# Side-chain changes in a minibinder against NADH-quinone oxidoreductase subunit C

The target is bacterial NADH-quinone oxidoreductase subunit C.

Target sequence: MVQQPPSEGATQAADETPPPPPTDIDLVIERFPGSFVPSWRYADQMPTVRVMPEHIREAISWLRRECETRYDMLVDVGGSHWPDRDEPFEVTYILHSMSTNARIRVKCAVAAHGGELPVIPSIALIWSAANWPEREIYDMFGVEFTDHPDLRRILTPNDWEGHPLRKDFPLGEEPVEFYRSASSGV

Starting binder: MEELVRREMEKLRGKMSEEEFRELQQNVFSIAKSIRAIFKTYSPEKAARLVERVIRQFIDWVKEQDPELGRRLAPPLREMLRRIAEEIKRELAQ

Co-folded model of the target and the binder:
Amino acid sequence: MVQQPPSEGATQAADETPPPPPTDIDLVIERFPGSFVPSWRYADQMPTVRVMPEHIREAISWLRRECETRYDMLVDVGGSHWPDRDEPFEVTYILHSMSTNARIRVKCAVAAHGGELPVIPSIALIWSAANWPEREIYDMFGVEFTDHPDLRRILTPNDWEGHPLRKDFPLGEEPVEFYRSASSGV
Amino acid sequence: MEELVRREMEKLRGKMSEEEFRELQQNVFSIAKSIRAIFKTYSPEKAARLVERVIRQFIDWVKEQDPELGRRLAPPLREMLRRIAEEIKRELAQ
């Protein structure tokens, strides 16, 4: 009994063509285990892949520097909150290749552990353009970004202000407590 | 692995429209590829935890995209993905 081809790249006949070369999404899934496609395809047709937080920094770096497409422009970094998920906080990265005009959406979901804020590796050291959006996501959703270069910016006269990225941090040991509480309350 | 996914998806065909079936099947292919990569990369214990995490994330995503379909399909879809994972694990152990 002959069935329809399962994907657009294969047929069931005796003169079956070879499968198409892997897409950039296929390569991400292979290199960064736990990744998958969360798209129904009809939306905006942008290729989309979800990547585990353990791999996000490496995946973004690979897409920028090593992937043949060379996604060399960071278009956006956004955050969202989905309370009904097991991992309810999500950061979304939109990358663009200037030479091919290709775009890819990368999503990363995280949860809080043990009463701490949810944590994701920062990509700001790879891409300085992520610095401000990651700070905004932290302020709005309480997602902490490890190794965020705010400390490098703090090496100027106002370095105490940057912990954890708030202007109202008081002189002395800690920022103004209400600033931290407001950040934690999101 | 494509045959495995197709065979398992056929068990769900009557539970959705043809359009939904095609869309879901493509997503299931990506999950199966991810599950295979997990088993090839990690110890059996860590791989089992990561596979369950991936399955849960996918089910959550389906519920977001279509809450009615997700509520109806989440249990059989979860079971299907677990069967796919077991077959992949078994195949790689050989």

All structures and outcomes here are computational predictions, not measurements.

## Variant 1: p.Val54Gln

Val54, in the binder's third helix, rests against target Gly34 and Phe36. When p.Val54Gln is introduced, predicted binding weakens. The variant has no reliable placement on the target, plausibly because a polar amide suits this nonpolar contact poorly. The starting binder remains the working design, on which the next change is made.

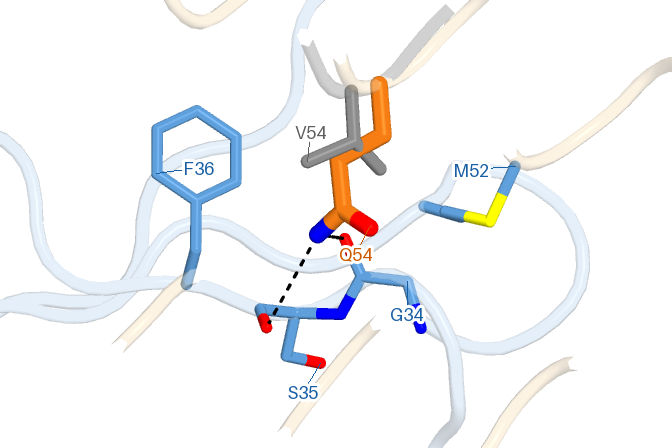
The p.Val54Gln change beside target Gly34, Ser35, Phe36 and Met52, with the old side chain gray, the new one orange and target residues blue. Only one of the repeated predictions is pictured each time, with dashes for its possible hydrogen bonds; only those that persist from model to model count as bonds in the text.

## Variant 2: p.Ile31Asn

Binder Ile31 meets target Phe36 from helix 2. The binder with p.Ile31Asn is a weaker predicted hit than the working design, and its bound position is uncertain. Asparagine probably offers the ring less hydrophobic surface and is costly to remove from water. Ile31 stays.

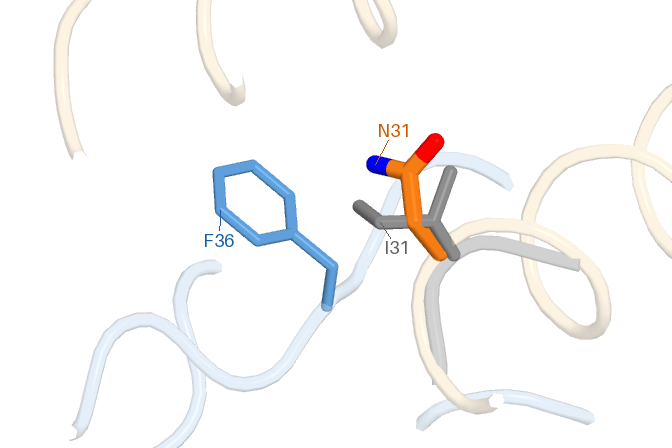
The p.Ile31Asn change, overlaid on the earlier pose beside target Phe36.

## Variant 3: p.Ser30Leu

Ser30, in binder helix 2, touches target Val37 and hydrogen-bonds to its backbone. The likely effect of p.Ser30Leu is weaker predicted binding. No dependable complex emerges. Leucine lacks the hydroxyl and may be too bulky so near the target backbone, so serine is retained.

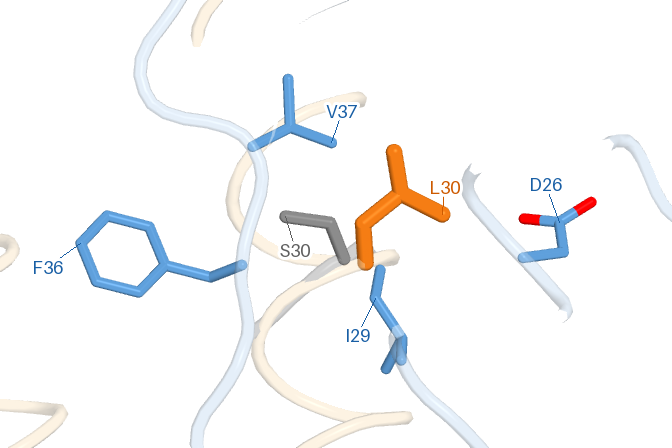
The p.Ser30Leu change on the earlier pose, with target Asp26, Ile29, Phe36 and Val37.

## Variant 4: p.Asn27His

Binder Asn27, also in helix 2, hydrogen-bonds to the backbone of target Ser39. Binding after p.Asn27His is predicted to be reduced, and the docking is unresolved. Histidine can form hydrogen bonds too, but its ring may not reproduce the amide's geometry. The change is dropped.

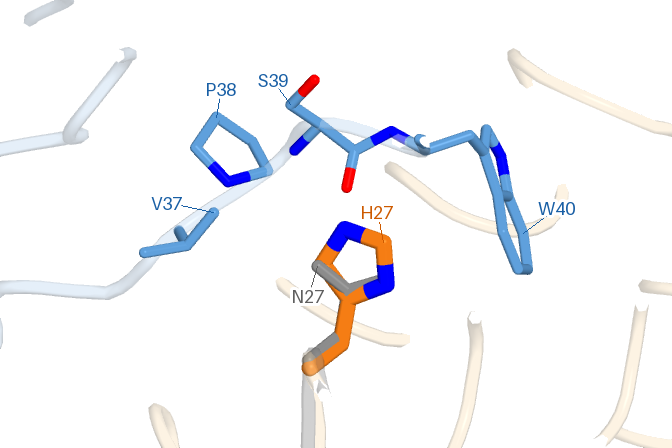
The p.Asn27His change on the earlier pose, along target Val37 to Trp40.

## Variant 5: p.Asn27Pro and p.Val62Tyr

Binder Asn27 bonds to the target's Ser39 backbone, while Val62 in helix 3 touches target Trp40. The variant with p.Asn27Pro and p.Val62Tyr is predicted to engage less strongly than the working design. It has no trustworthy pose. Proline could disturb the helix and tyrosine could crowd Trp40, but their effects cannot be separated. Neither is kept.

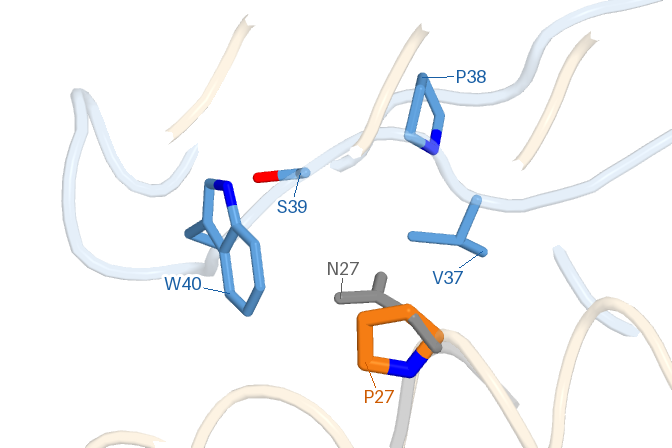
The p.Asn27Pro change on the earlier pose, near target Val37, Pro38, Ser39 and Trp40.

## Variant 6: p.Arg56His and p.Trp61Tyr

In binder helix 3, Arg56 forms a salt bridge with target Asp86, and Trp61 lies against target Pro38 and Ser39. When p.Arg56His and p.Trp61Tyr are introduced, predicted binding improves greatly.

His56 only grazes Asp86, and Tyr61 rests on Pro38. Elsewhere, binder Glu23 leaves target Trp40, and binder Ser30 and Ser34 lose hydrogen bonds to the target backbone at Val37 and Gly34. These contacts do not explain the gain. The smaller tyrosine may fit more easily, but neither change can be credited alone. Both enter the working design.

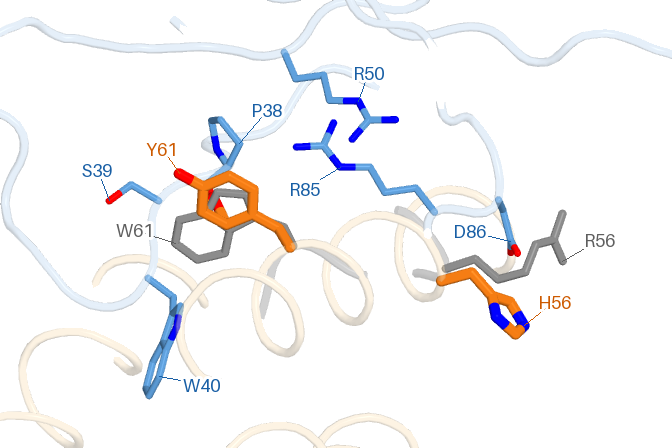
The p.Trp61Tyr and p.Arg56His changes with target Pro38, Ser39, Trp40, Arg50, Arg85 and Asp86.

## Variant 7: p.Arg53Gln

Arg53, in binder helix 3, touches target Met52 and pairs with the charge of Glu87. The binder with p.Arg53Gln is a stronger predicted hit than the working design.

Gln53 makes no consistent target contact in this model. However, binder His56 now hydrogen-bonds to target Asp86, while binder Tyr61 leans on target Arg50 and hydrogen-bonds to Arg85. Removing the long arginine may let the helix settle better, outweighing the lost salt bridge. The change is carried forward.

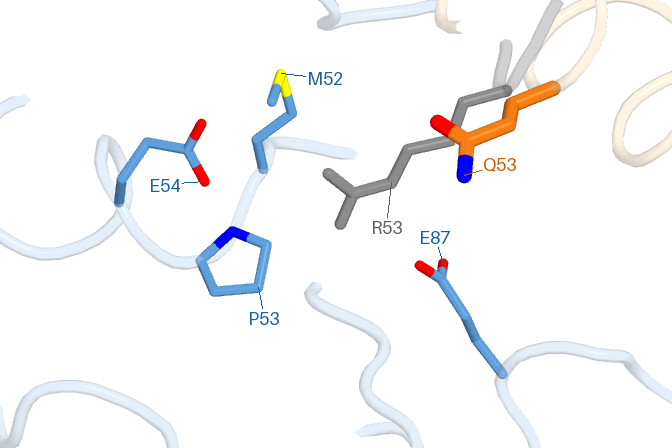
The p.Arg53Gln change near target Met52, Pro53, Glu54 and Glu87.

## Variant 8: p.Gln57Glu

Binder Gln57, in helix 3, lies against target Phe36 and Arg50 and hydrogen-bonds to Arg50 and Glu87. The expected effect of p.Gln57Glu is that binding gets neither stronger nor weaker.

The binder docks differently, with Glu57 touching and hydrogen-bonding to target Ser39 and forming a salt bridge with Arg41. A carboxylate may be unwelcome beside Glu87. Similar outcomes can thus conceal different interfaces. Gln57 stays.

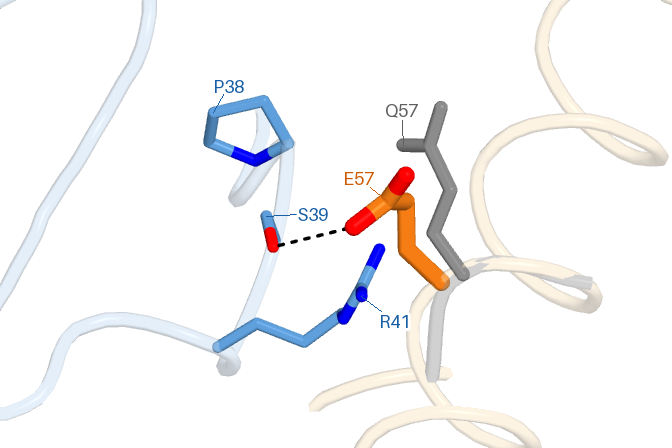
The p.Gln57Glu change, with the old binder laid onto the new pose near target Pro38, Ser39 and Arg41.

## Variant 9: p.Leu24Asp and p.Gln57His

Leu24, in binder helix 2, contacts target Trp40, while binder Gln57 links target Arg50 and Glu87. Predicted binding after p.Leu24Asp and p.Gln57His is sharply reduced, with no credible docking. Aspartate puts charge at a hydrophobic contact, and histidine may miss glutamine's hydrogen bonds. Either could be responsible, and both are discarded.

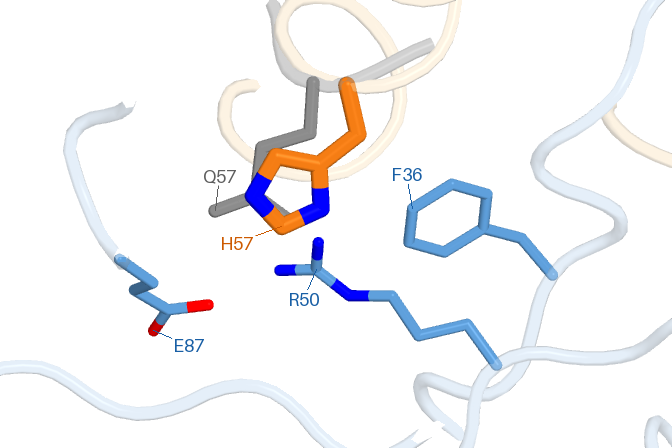
The p.Gln57His change on the earlier pose, with target Phe36, Arg50 and Glu87.

## Variant 10: p.Gln26Arg

Binder Gln26 sits in helix 2 without a regular partner on the target. The p.Gln26Arg variant is predicted to engage more strongly than the working design.

Arg26 also lacks a lasting contact, but binder Ala37 and Ile38 now reach target Pro33. The benefit seems indirect, perhaps from helix stabilization or longer-range attraction to acidic target residues. Arg26 joins the working design.

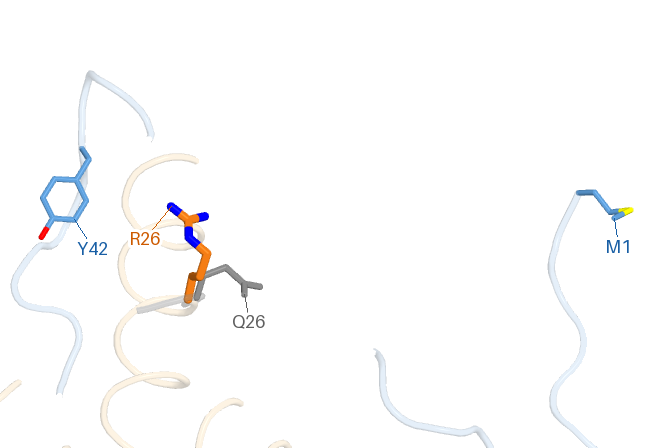
The p.Gln26Arg change with target Met1 and Tyr42.

## Variant 11: p.Ile31His

Binder Ile31 still rests against target Phe36. The likely effect of p.Ile31His is much weaker predicted binding. The pose changes, and His31 lies against target Trp40 instead. Together with the asparagine result, this suggests that Phe36 needs a nonpolar partner here. Isoleucine is retained.

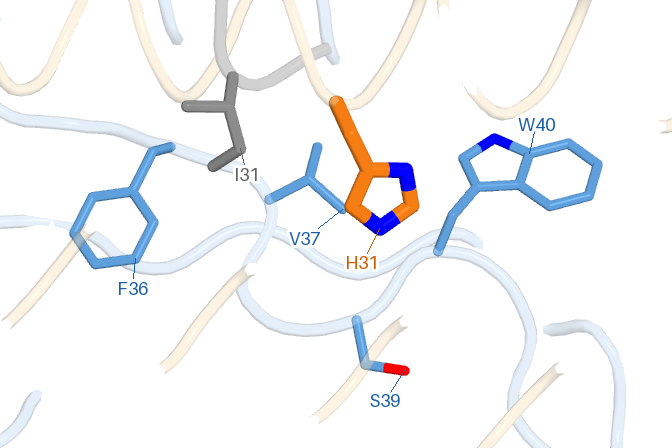
The p.Ile31His change beside target Phe36, Val37, Ser39 and Trp40.

## Variant 12: p.Val54Leu and p.Val62Phe

In binder helix 3, Val54 contacts target Phe36, and Val62 only brushes target Trp40. When p.Val54Leu and p.Val62Phe are introduced, computed binding weakens.

Leu54 keeps the Phe36 contact, and binder Phe62 and Glu23 both meet Trp40, but binder Ser30 leaves target Val37. The added bulk may displace helix 2, so more hydrophobic surface need not mean a better fit. The pair is dropped.

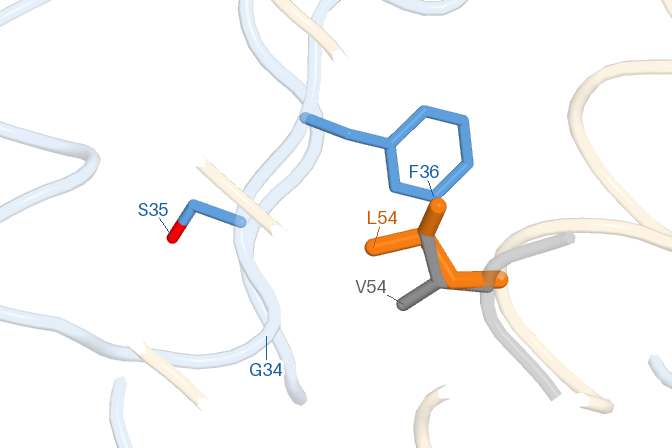
The p.Val54Leu change near target Gly34, Ser35 and Phe36.

## Variant 13: p.Leu69Ile

Binder Leu69 reaches target Trp40 from helix 4. The binder with p.Leu69Ile is predicted to be a comparable hit to the working design. Ile69 preserves that contact, although binder Ser30 loses touch with target Val37. Either aliphatic shape appears acceptable, and Leu69 remains.

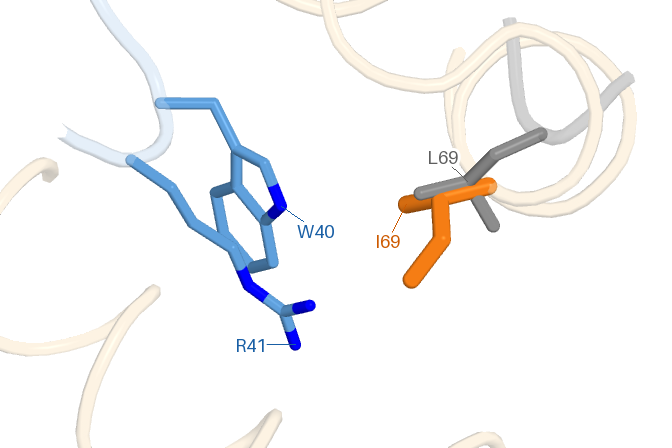
The p.Leu69Ile change with target Trp40 and Arg41.

## Variant 14: p.Asp60Gln and p.Tyr61Lys

In binder helix 3, Asp60 sits near the like charge of target Asp86. Its neighbour Tyr61 now touches target Phe36, Pro38, Arg50 and Arg85, hydrogen-bonding to both arginines and Glu90. Modelled binding after p.Asp60Gln and p.Tyr61Lys is greatly reduced.

The binder cannot be placed reliably. Lysine removes the ring and brings positive charge toward the arginines, which may overwhelm any relief from neutralizing Asp60. Neither change is tested alone, and neither is kept.

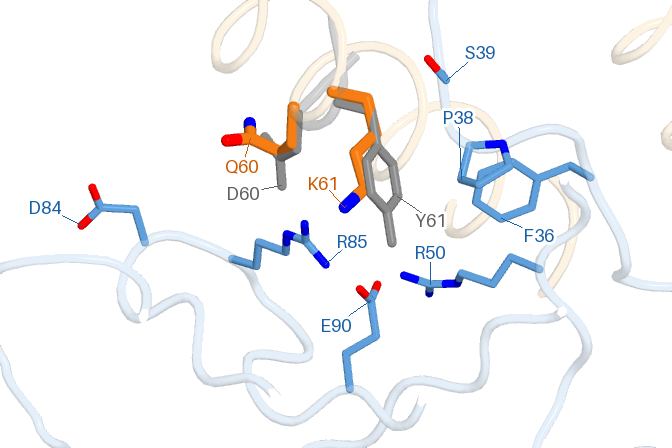
The p.Tyr61Lys and p.Asp60Gln changes on the earlier pose, near target Phe36, Pro38, Arg50, Arg85 and Glu90.

## Variant 15: p.Tyr42Ala and p.Gln57Ile

Tyr42, in a binder loop, rests on target Pro33 and hydrogen-bonds to His55, while binder Gln57 bonds to target Arg50 and Glu87. The variant with p.Tyr42Ala and p.Gln57Ile is predicted to engage far less strongly than the working design.

Ala42 has no stable contact. Ile57 touches target Phe36 and Arg50, but its side chain cannot hydrogen-bond. Binder Tyr61 also loses Arg50, and binder Leu50 loses target Met52. The damage may therefore spread from both sites. The working design is unchanged.

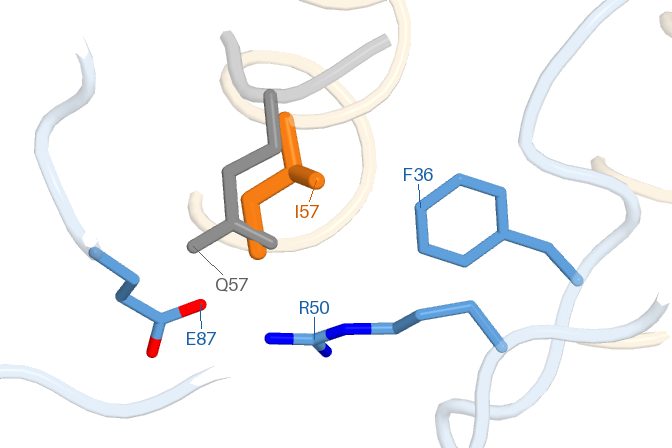
The p.Gln57Ile change beside target Phe36, Arg50 and Glu87.

## Variant 16: p.Leu24Met and p.Ser34Thr

In binder helix 2, Leu24 contacts target Trp40, while Ser34 touches target Phe36 and hydrogen-bonds to the Ser35 backbone. The expected effect of p.Leu24Met with p.Ser34Thr is much weaker binding. No convincing pose results, although both changes are chemically mild. Threonine's extra methyl may crowd the target backbone, though methionine could also contribute. Both are set aside.

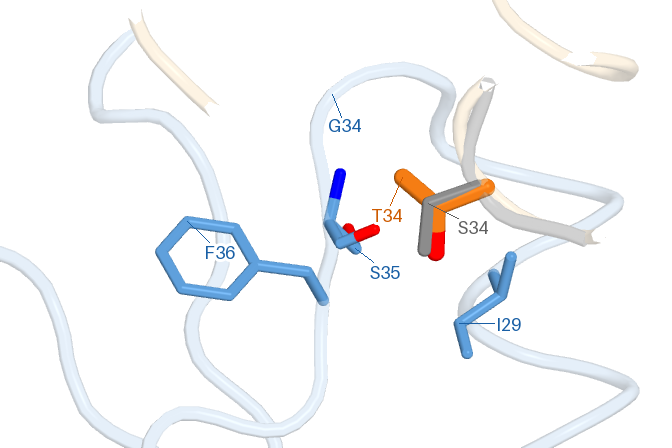
The p.Ser34Thr change on the earlier pose, with target Ile29, Gly34, Ser35 and Phe36.

## Variant 17: p.Tyr42Leu and p.Gln57Glu

Binder Tyr42 contacts target Pro33 and His55, and binder Gln57 contacts target Phe36, Arg50 and Glu87. When p.Tyr42Leu and p.Gln57Glu are introduced, predicted binding weakens greatly, and the bound arrangement is uncertain.

Since p.Gln57Glu alone is roughly neutral, suspicion falls on losing tyrosine's ring and hydroxyl. However, that comparison predates Arg26, and the changes may interact. Neither is adopted.

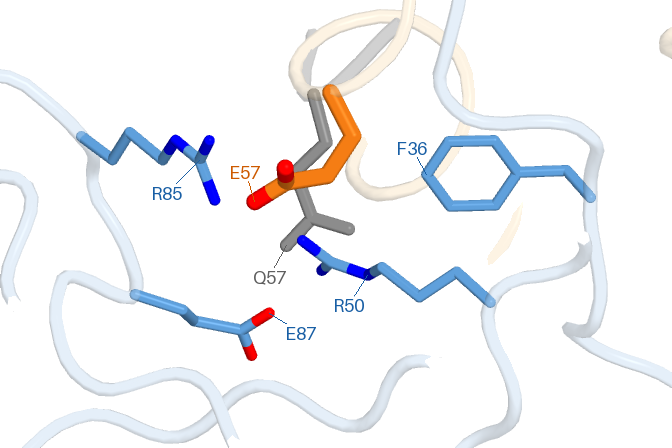
The p.Gln57Glu change on the earlier pose, with target Phe36, Arg50, Arg85 and Glu87.

## Variant 18: p.Glu23Asp

Glu23, in binder helix 2, lies along target Arg41 and forms a salt bridge with it. The binder with p.Glu23Asp is a comparable predicted hit to the working design. The shorter Asp23 still touches Arg41 but loses the bridge, suggesting that this ion pair contributes little. Glu23 stays.

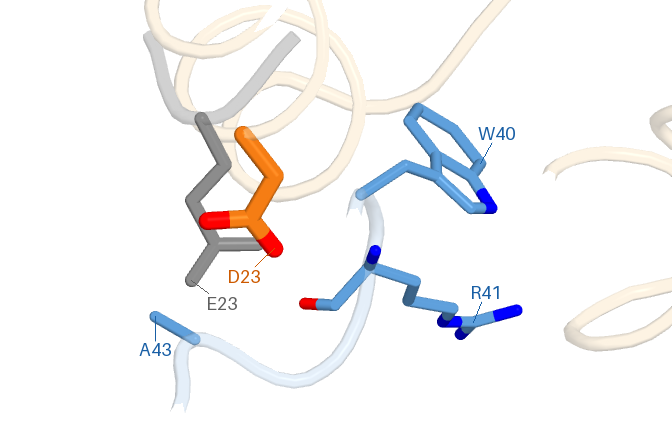
The p.Glu23Asp change near target Trp40, Arg41 and Ala43.

## The final design

The best design is variant 10, carrying p.Gln26Arg, p.Arg53Gln, p.Arg56His and p.Trp61Tyr. It is predicted to bind far better than the starting binder, with a confidently modelled interface.

Final binder: MEELVRREMEKLRGKMSEEEFRELQRNVFSIAKSIRAIFKTYSPEKAARLVEQVIHQFIDYVKEQDPELGRRLAPPLREMLRRIAEEIKRELAQ

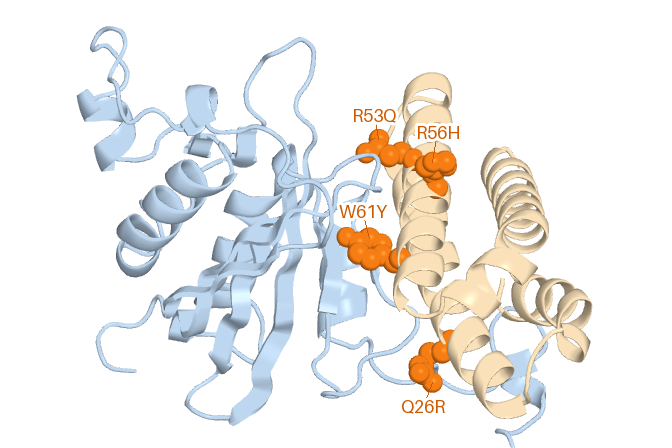
The final complex, with the target pale blue, the binder pale orange and side chains that differ from the start as orange spheres.

## What this target wants from a binder

The predictions favor a snug nonpolar core, with binder Ile31, Val54 and Phe58 around target Phe36. Flanking it, binder Leu24 and Leu69 meet target Trp40, while binder Ala37, Ile38, Thr41 and Tyr42 cover target Pro33. Along helix 2, they favor small polar side chains at Asn27, Ser30 and Ser34, close to the target backbone.

On helix 3, the favored design uses hydrogen-bonding residues. Gln53 reaches target Glu87 in the final model, His56 reaches target Asp86, and Gln57 links target Arg50 and Glu87. Binder Tyr61 offers both a ring and a hydroxyl to the target patch around Pro38, Arg50, Arg85 and Glu90. Arginine is favored at binder position 26 without a steady contact, whereas the salt bridges from positions 23 and 53 appear dispensable.

The predictions argue against polar replacements at binder positions 31 and 54, leucine at 30 and histidine at 27. Paired changes suggest, less certainly, avoiding charge at 24, extra bulk at 34 or at 54 and 62 together, and loss of the tyrosines at 42 and 61.